# Substitutions in a helical minibinder against a Nitrospirota globin

Target globin: MSDVLKSFQRVRHQGLAEKFYEALLQADPRIKMMFKNTNFERQRELFVHGVLMLIEYANGKTLGEMAIKRLGELHSRRKMSVPPDLYPIWVNCLVETLAKLDPEFSPALDRQWRETLQKGLDVMTRMY

Starting 63-residue minibinder: EEEAIEELKELMEKFFKKFEKKFPDNDEAVFDFLAFLFYLLDEFYNGNPEVVEIFKDFLKKLK

Folding the sequences together gives this model.
Amino acid sequence: MSDVLKSFQRVRHQGLAEKFYEALLQADPRIKMMFKNTNFERQRELFVHGVLMLIEYANGKTLGEMAIKRLGELHSRRKMSVPPDLYPIWVNCLVETLAKLDPEFSPALDRQWRETLQKGLDVMTRMY
Amino acid sequence: EEEAIEELKELMEKFFKKFEKKFPDNDEAVFDFLAFLFYLLDEFYNGNPEVVEIFKDFLKKLK
Repeated sequence: MSDVLKSFQRVRHQGLAEKFYEALLQADPRIKMMFKNTNFERQRELFVHGVLMLIEYANGKTLGEMAIKRLGELHSRRKMSVPPDLYPIWVNCLVETLAKLDPEFSPALDRQWRETLQKGLDVMTRMY
Repeated sequence: EEEAIEELKELMEKFFKKFEKKFPDNDEAVFDFLAFLFYLLDEFYNGNPEVVEIFKDFLKKLK
């Protein structure tokens, strides 16, 4: 099990999704508007699955490749039209939240998380 | 344990491809099935390896 996956499992039941969305909604007005009518109970579940999809993709798994293809299409101009310049904001909010929650968080783990997330997000950016 | 998760992932890949072929124009249903697969992976990683048998039983009902 990778260090990133271990980190995720340590914190996913410690309010990760809740604290993440608290930060995300304050990070950029475009994001706040996109979520104005959102059922956050449902959105928190989607968040957990989405993070696992990115981790699986970064580990070179076929299931992760299938997942990121579908996420990229969903976020593209053809569907939700989520501007890719929001992805760095999303990453910062997630990694800063992990830093607050994971007692084993370190500069090395910060770097590993960012590298892991970027792999799938680069694909999604190209699919925009 | 590691062999079980890899076997599960291979099975998931196989049946997801079949699901895509059966519903080629229903992106919502395809994504919902994919989200379900990742729900099961999350359960496995949280110490619930019984999801392997639950998934196998689910696939029997889809035939």

The site was a largely helical face of the globin, with Leu52, Met53, Leu63, Met66 and Ala67 forming a hydrophobic patch bordered by the charged Arg12, Glu56, Lys61, Arg70 and Lys79. The binder covered it with its first two helices. All structures and binding effects here were computed, not measured, and may be mistaken.

Each variant was compared with the parent sequence, the best design up to that point.

## E6V/E13D

E6V/E13D was predicted to be severely damaging. In the parent, binder Glu6 formed a salt bridge with target Lys61, while Glu13 lay against target Thr62, Leu63 and Met66. The variant had no reliable pose. Valine cannot pair with lysine, and aspartate is shorter and less suited to a helix, so either could have contributed.

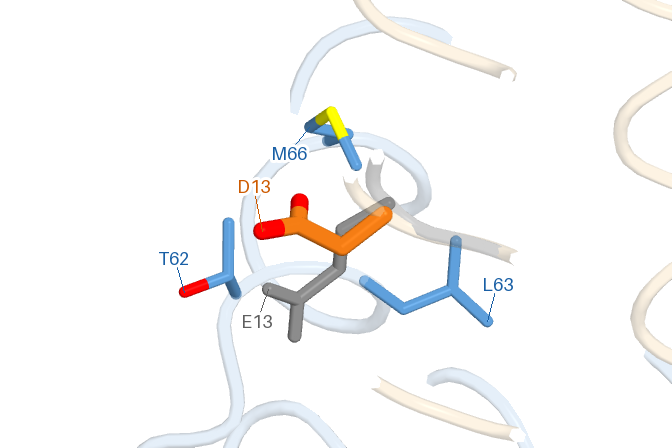
E13D beside target Thr62, Leu63 and Met66, with the old side chain gray, the new one orange and target residues blue. Here and below, any dashes link polar atoms that lie close in one sampled model; only those that persist from model to model count as bonds in the text.

## D27N

The D27N variant was predicted to bind more weakly. Binder Asp27, on the second helix, had formed salt bridges with target Arg70 and Lys79. Asparagine keeps the size but drops the charge, which suggested an electrostatic loss, although no dependable pose emerged.

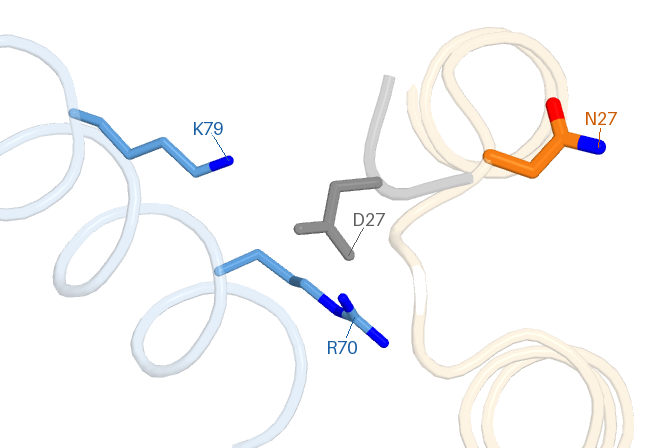
D27N laid onto the earlier pose, with target Arg70 and Lys79.

## F31L/N46M

F31L/N46M was inferior by the score. Binder Phe31 had rested on target Met53 and Leu71, whereas Asn46 only grazed target Gln9, Arg12 and His13. A smaller residue at 31 or a nonpolar one at 46 might have fitted poorly, but the variant could not be placed with confidence.

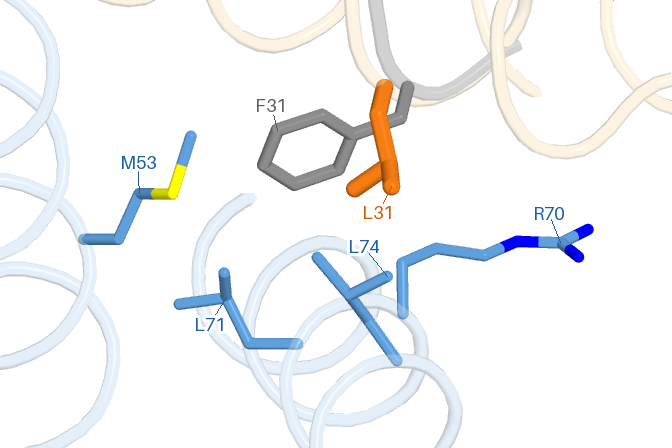
F31L with target Met53, Arg70, Leu71 and Leu74.

## F16R/L34A

Much weaker binding was predicted for F16R/L34A. Binder Phe16 had covered target Met66, and Leu34 had nestled against target Met53, Ala67 and Arg70. The pose became uncertain, plausibly because the pair removed hydrophobic bulk and brought a positive charge near target Arg70.

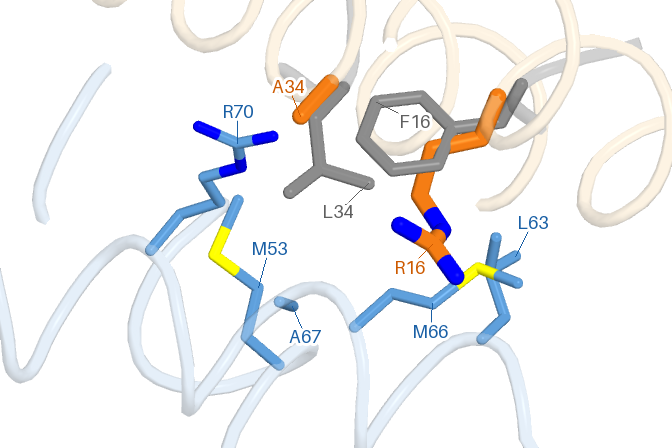
F16R/L34A laid onto the earlier pose, with target Met53, Leu63, Met66, Ala67 and Arg70.

## D27L

D27L was predicted to be highly damaging, and no convincing pose was found. Leucine cannot replace the salt bridges to target Arg70 and Lys79, on which this parent apparently depended.

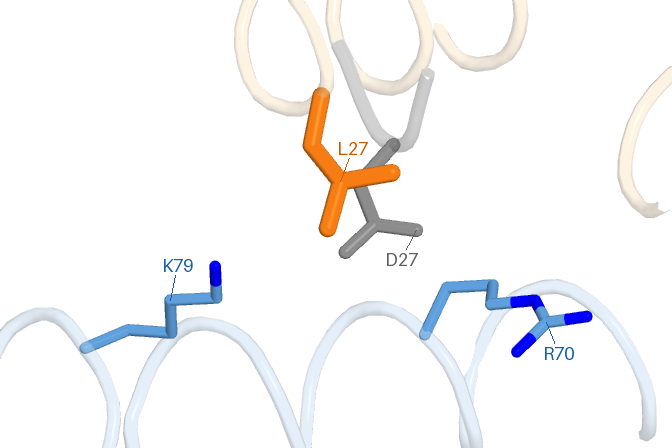
D27L with target Arg70 and Lys79.

## A35H

A35H was predicted to be advantageous. Binder Ala35 had hardly reached target His49 and Met53. Histidine lay against both, extended to target Leu46 and hydrogen-bonded to His49, so its ring probably filled unused space while supplying a polar partner. Nearby, binder Phe31 traded target Met53 for Leu74. The variant became the parent sequence.

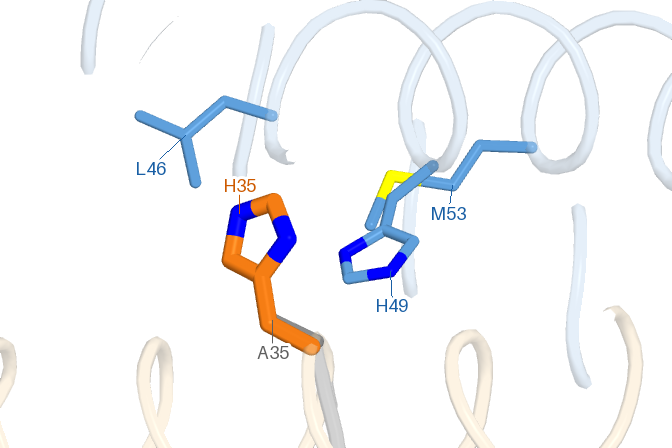
A35H with target Leu46, His49 and Met53.

## E13A/N46D

The E13A/N46D variant was predicted to bind more tightly. Binder Ala13 gave up glutamate's hydrogen bond to the backbone of target Leu63, but kept contact with Thr62 and Leu63 and added Met66. Binder Asp46 retained asparagine's hydrogen bond to target His13 and also packed against it.

Alanine suits a helix facing a mostly nonpolar surface, and aspartate may have suited the positive surroundings of target Arg12. Their contributions were not separated, and both were carried forward.

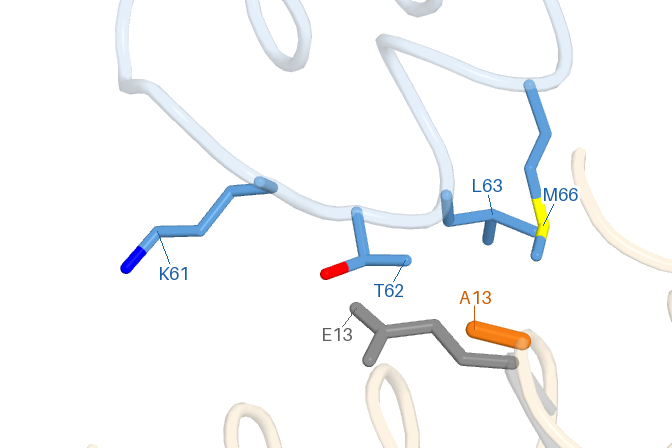
E13A with target Lys61, Thr62, Leu63 and Met66.

## Y39S/D42L

Y39S/D42L was superior by the score. Binder position 39 only brushed target His49 as either tyrosine or serine. Binder Asp42 had touched target Leu52 and formed a salt bridge with Arg12. Leucine instead packed against Arg12, Val48 and Leu52, while binder Asp46 took over the salt bridge.

The pair thus seemed to improve hydrophobic coverage without leaving the arginine unpaired, though neither substitution was tested alone. Both entered the parent sequence.

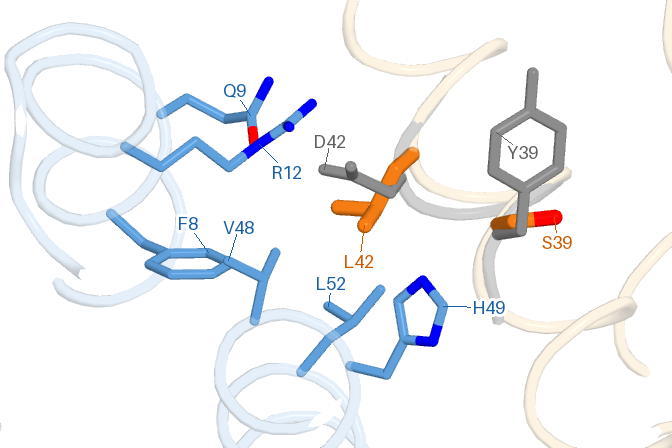
Y39S/D42L with target Phe8, Gln9, Arg12, Val48, His49 and Leu52.

## L34I/Y45R

L34I/Y45R was predicted to be tolerated, with no clear gain, so the parent was kept. Binder Ile34 stayed on target Met53 and Ala67 and exchanged Arg70 for Leu63. Arg45 kept tyrosine's contact with target Leu5 and its backbone hydrogen bond to Gln9, but lost packing against Met1, Gln9 and Leu52. That packing appeared dispensable in this combination.

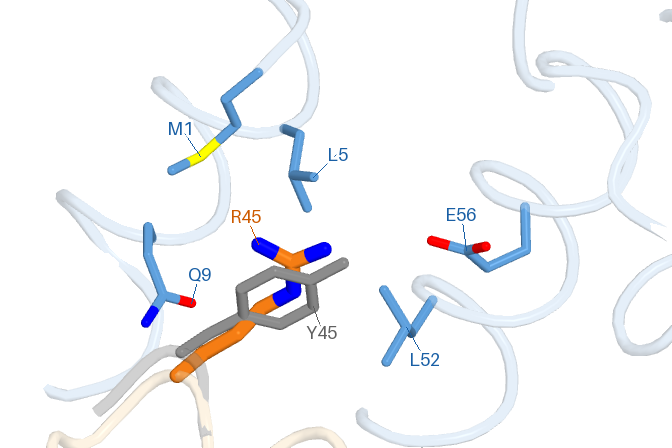
Y45R with target Met1, Leu5, Gln9, Leu52 and Glu56.

## F23Y

Weaker binding was predicted for F23Y. This binder loop position made no stable target contact with either ring. Elsewhere, binder Tyr45 lost its hold on target Gln9, while binder Asp32 gained a salt bridge with target Arg42. These mixed, indirect changes did not explain the result.

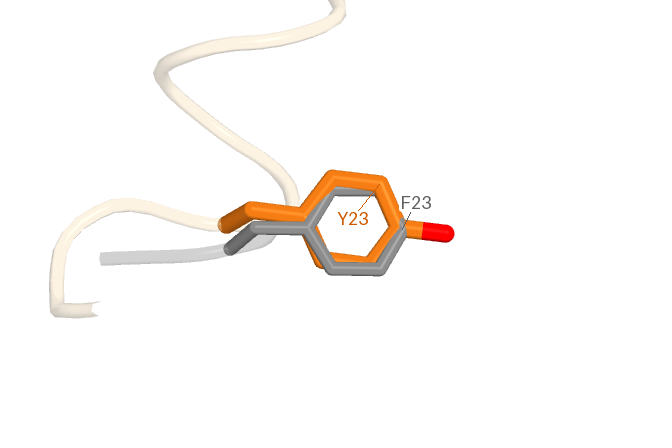
F23Y, with no target residue close enough to draw.

## L42E/D46G

L42E/D46G was far inferior by the score and yielded no trustworthy pose. Glutamate put a charge where binder Leu42 had met target Val48 and Leu52. Glycine removed the side chain that engaged target Arg12 and His13, and may also have loosened the helix.

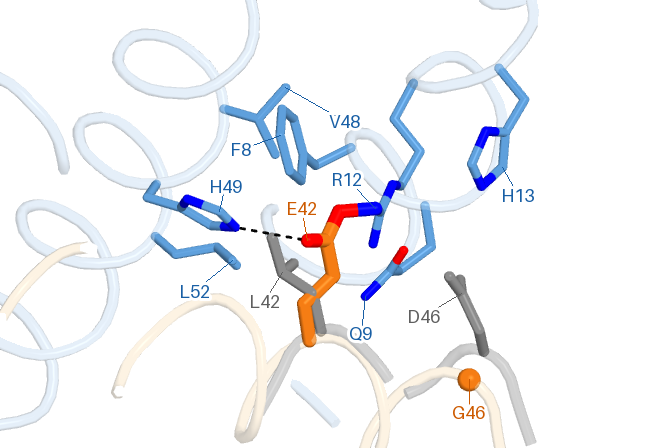
L42E/D46G with target Phe8, Gln9, Arg12, His13, Val48, His49 and Leu52.

## S39N

S39N was predicted to be neutral and was not adopted. Like serine, asparagine at binder position 39 merely skimmed target His49, consistent with a peripheral role.

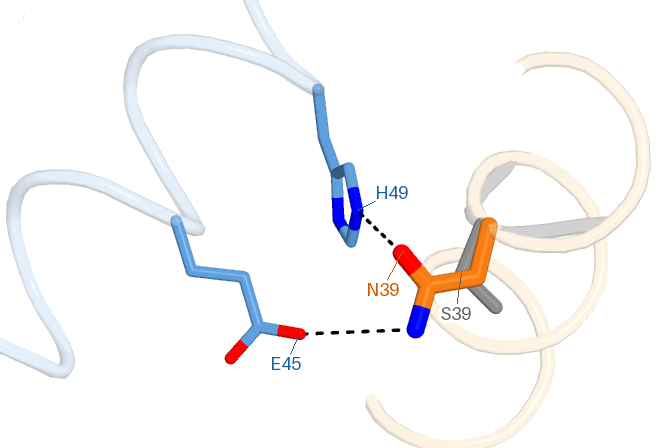
S39N with target Glu45 and His49.

## E6N/D46K

The E6N/D46K variant was predicted to bind far more weakly. It removed the binder's acidic partners for target Lys61 and Arg12, and the new lysine may have repelled Arg12. With the pose unresolved, the two effects could not be distinguished.

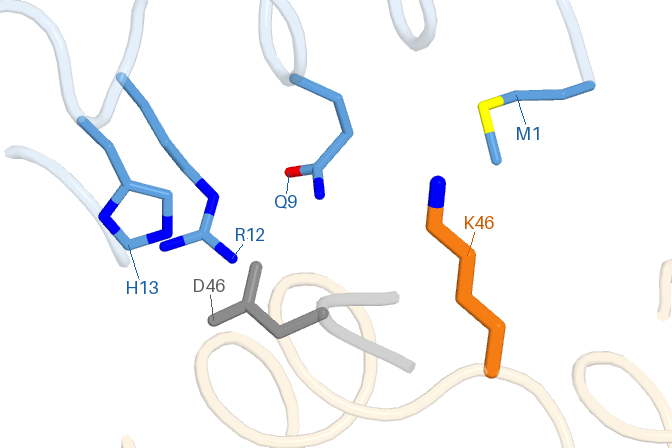
D46K laid onto the earlier pose, with target Met1, Gln9, Arg12 and His13.

## D27L/Y45L

D27L/Y45L was predicted to be tolerated, leaving the parent in place. Binder Leu27 lost both salt bridges but leaned against target Lys79. Leu45 kept target Gln9 and Leu52 while releasing Met1 and Leu5.

D27L alone had been highly damaging in the starting design. The substitutions accumulated since then may have made its salt bridges less necessary, or Y45L may have compensated.

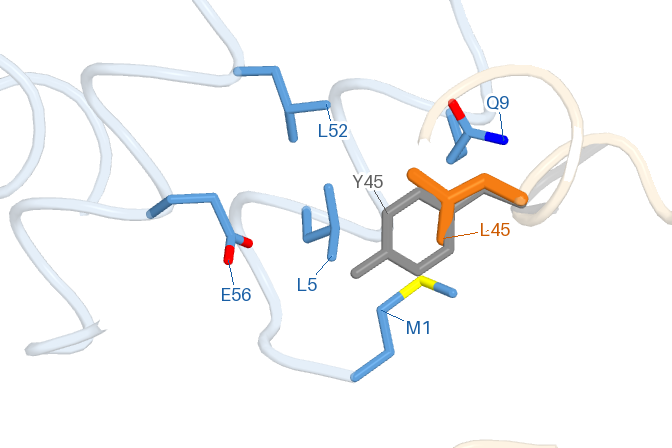
Y45L with target Met1, Leu5, Gln9, Leu52 and Glu56.

## F16Y/F31M

Predicted binding was essentially unchanged by F16Y/F31M, which was not retained. Binder Tyr16 still covered target Met66 and added a hydrogen bond to Arg70. Met31 kept phenylalanine's contact with target Arg70 but lost Leu74, so small gains and losses may have cancelled.

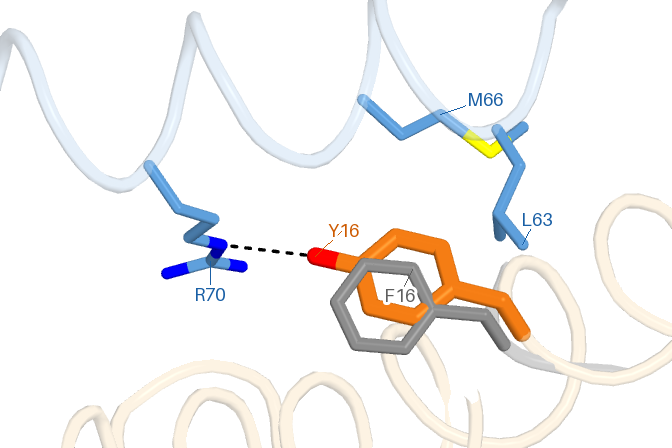
F16Y with target Leu63, Met66 and Arg70.

## L37Y/F38E

L37Y/F38E was predicted to be strongly damaging. Binder Leu37 had scarcely met target Leu63, whereas tyrosine packed against Met53 and Leu63 and hydrogen-bonded to Glu56. Binder Phe38, however, had spanned target His49, Leu52, Met53, Glu56, Leu63 and Ala67. Glutamate kept only Met53 and His49, hydrogen-bonding to the latter.

Replacing a central ring with a charge near target Glu56 was the likelier cause, although the bulky tyrosine could also have displaced the helices.

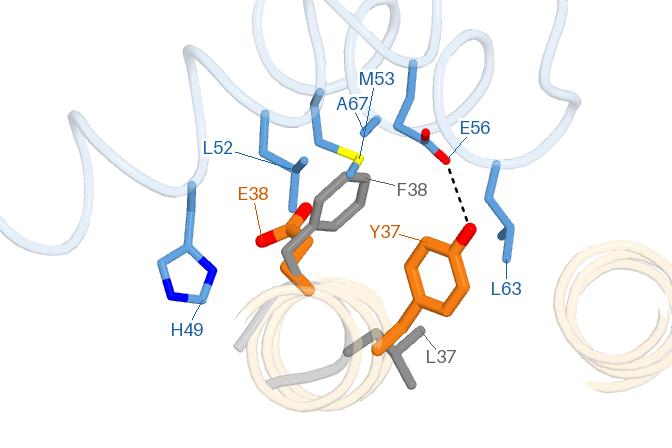
L37Y/F38E with target His49, Leu52, Met53, Glu56, Leu63 and Ala67.

## The resulting design

The best design carried E13A/A35H/Y39S/D42L/N46D. It was far superior to the start by the score, with a confidently modelled interface.

Final sequence: EEEAIEELKELMAKFFKKFEKKFPDNDEAVFDFLHFLFSLLLEFYDGNPEVVEIFKDFLKKLK

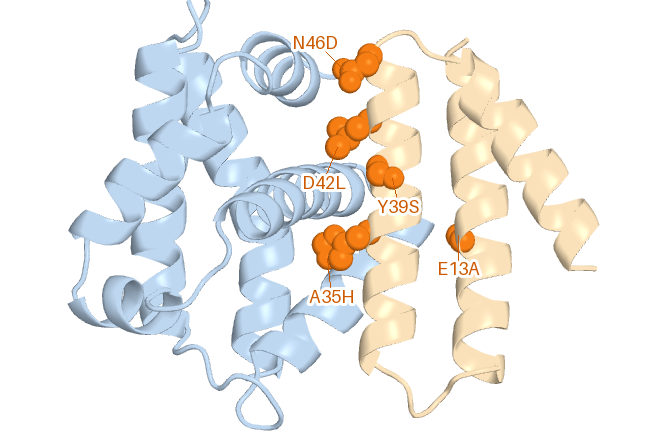
The final complex, with the target pale blue, the binder pale orange and side chains differing from the start as orange spheres.

## What this target wants from a binder

The predictions favored a hydrophobic center on the binder's second helix: an aromatic ring at 38, a branched aliphatic residue at 34, and leucine at 42 against target Val48 and Leu52. Histidine at 35, which added packing and a hydrogen bond to target His49, was the only improvement isolated to one substitution. On the first helix, alanine at 13 and an aromatic residue at 16 suited the surface around target Met66.

Around the rim, the favored design paired binder Glu6 with target Lys61, Asp46 with target Arg12 and His13, and Asp27 with target Arg70 and Lys79, though the need for Asp27 depended on context. Binder positions 39 and 45 appeared more permissive.

The models argued against tyrosine at 23 and, from paired substitutions only, against charges at 16, 38 or 42, shrinking 34, removing the acid at 6, and glycine or lysine at 46.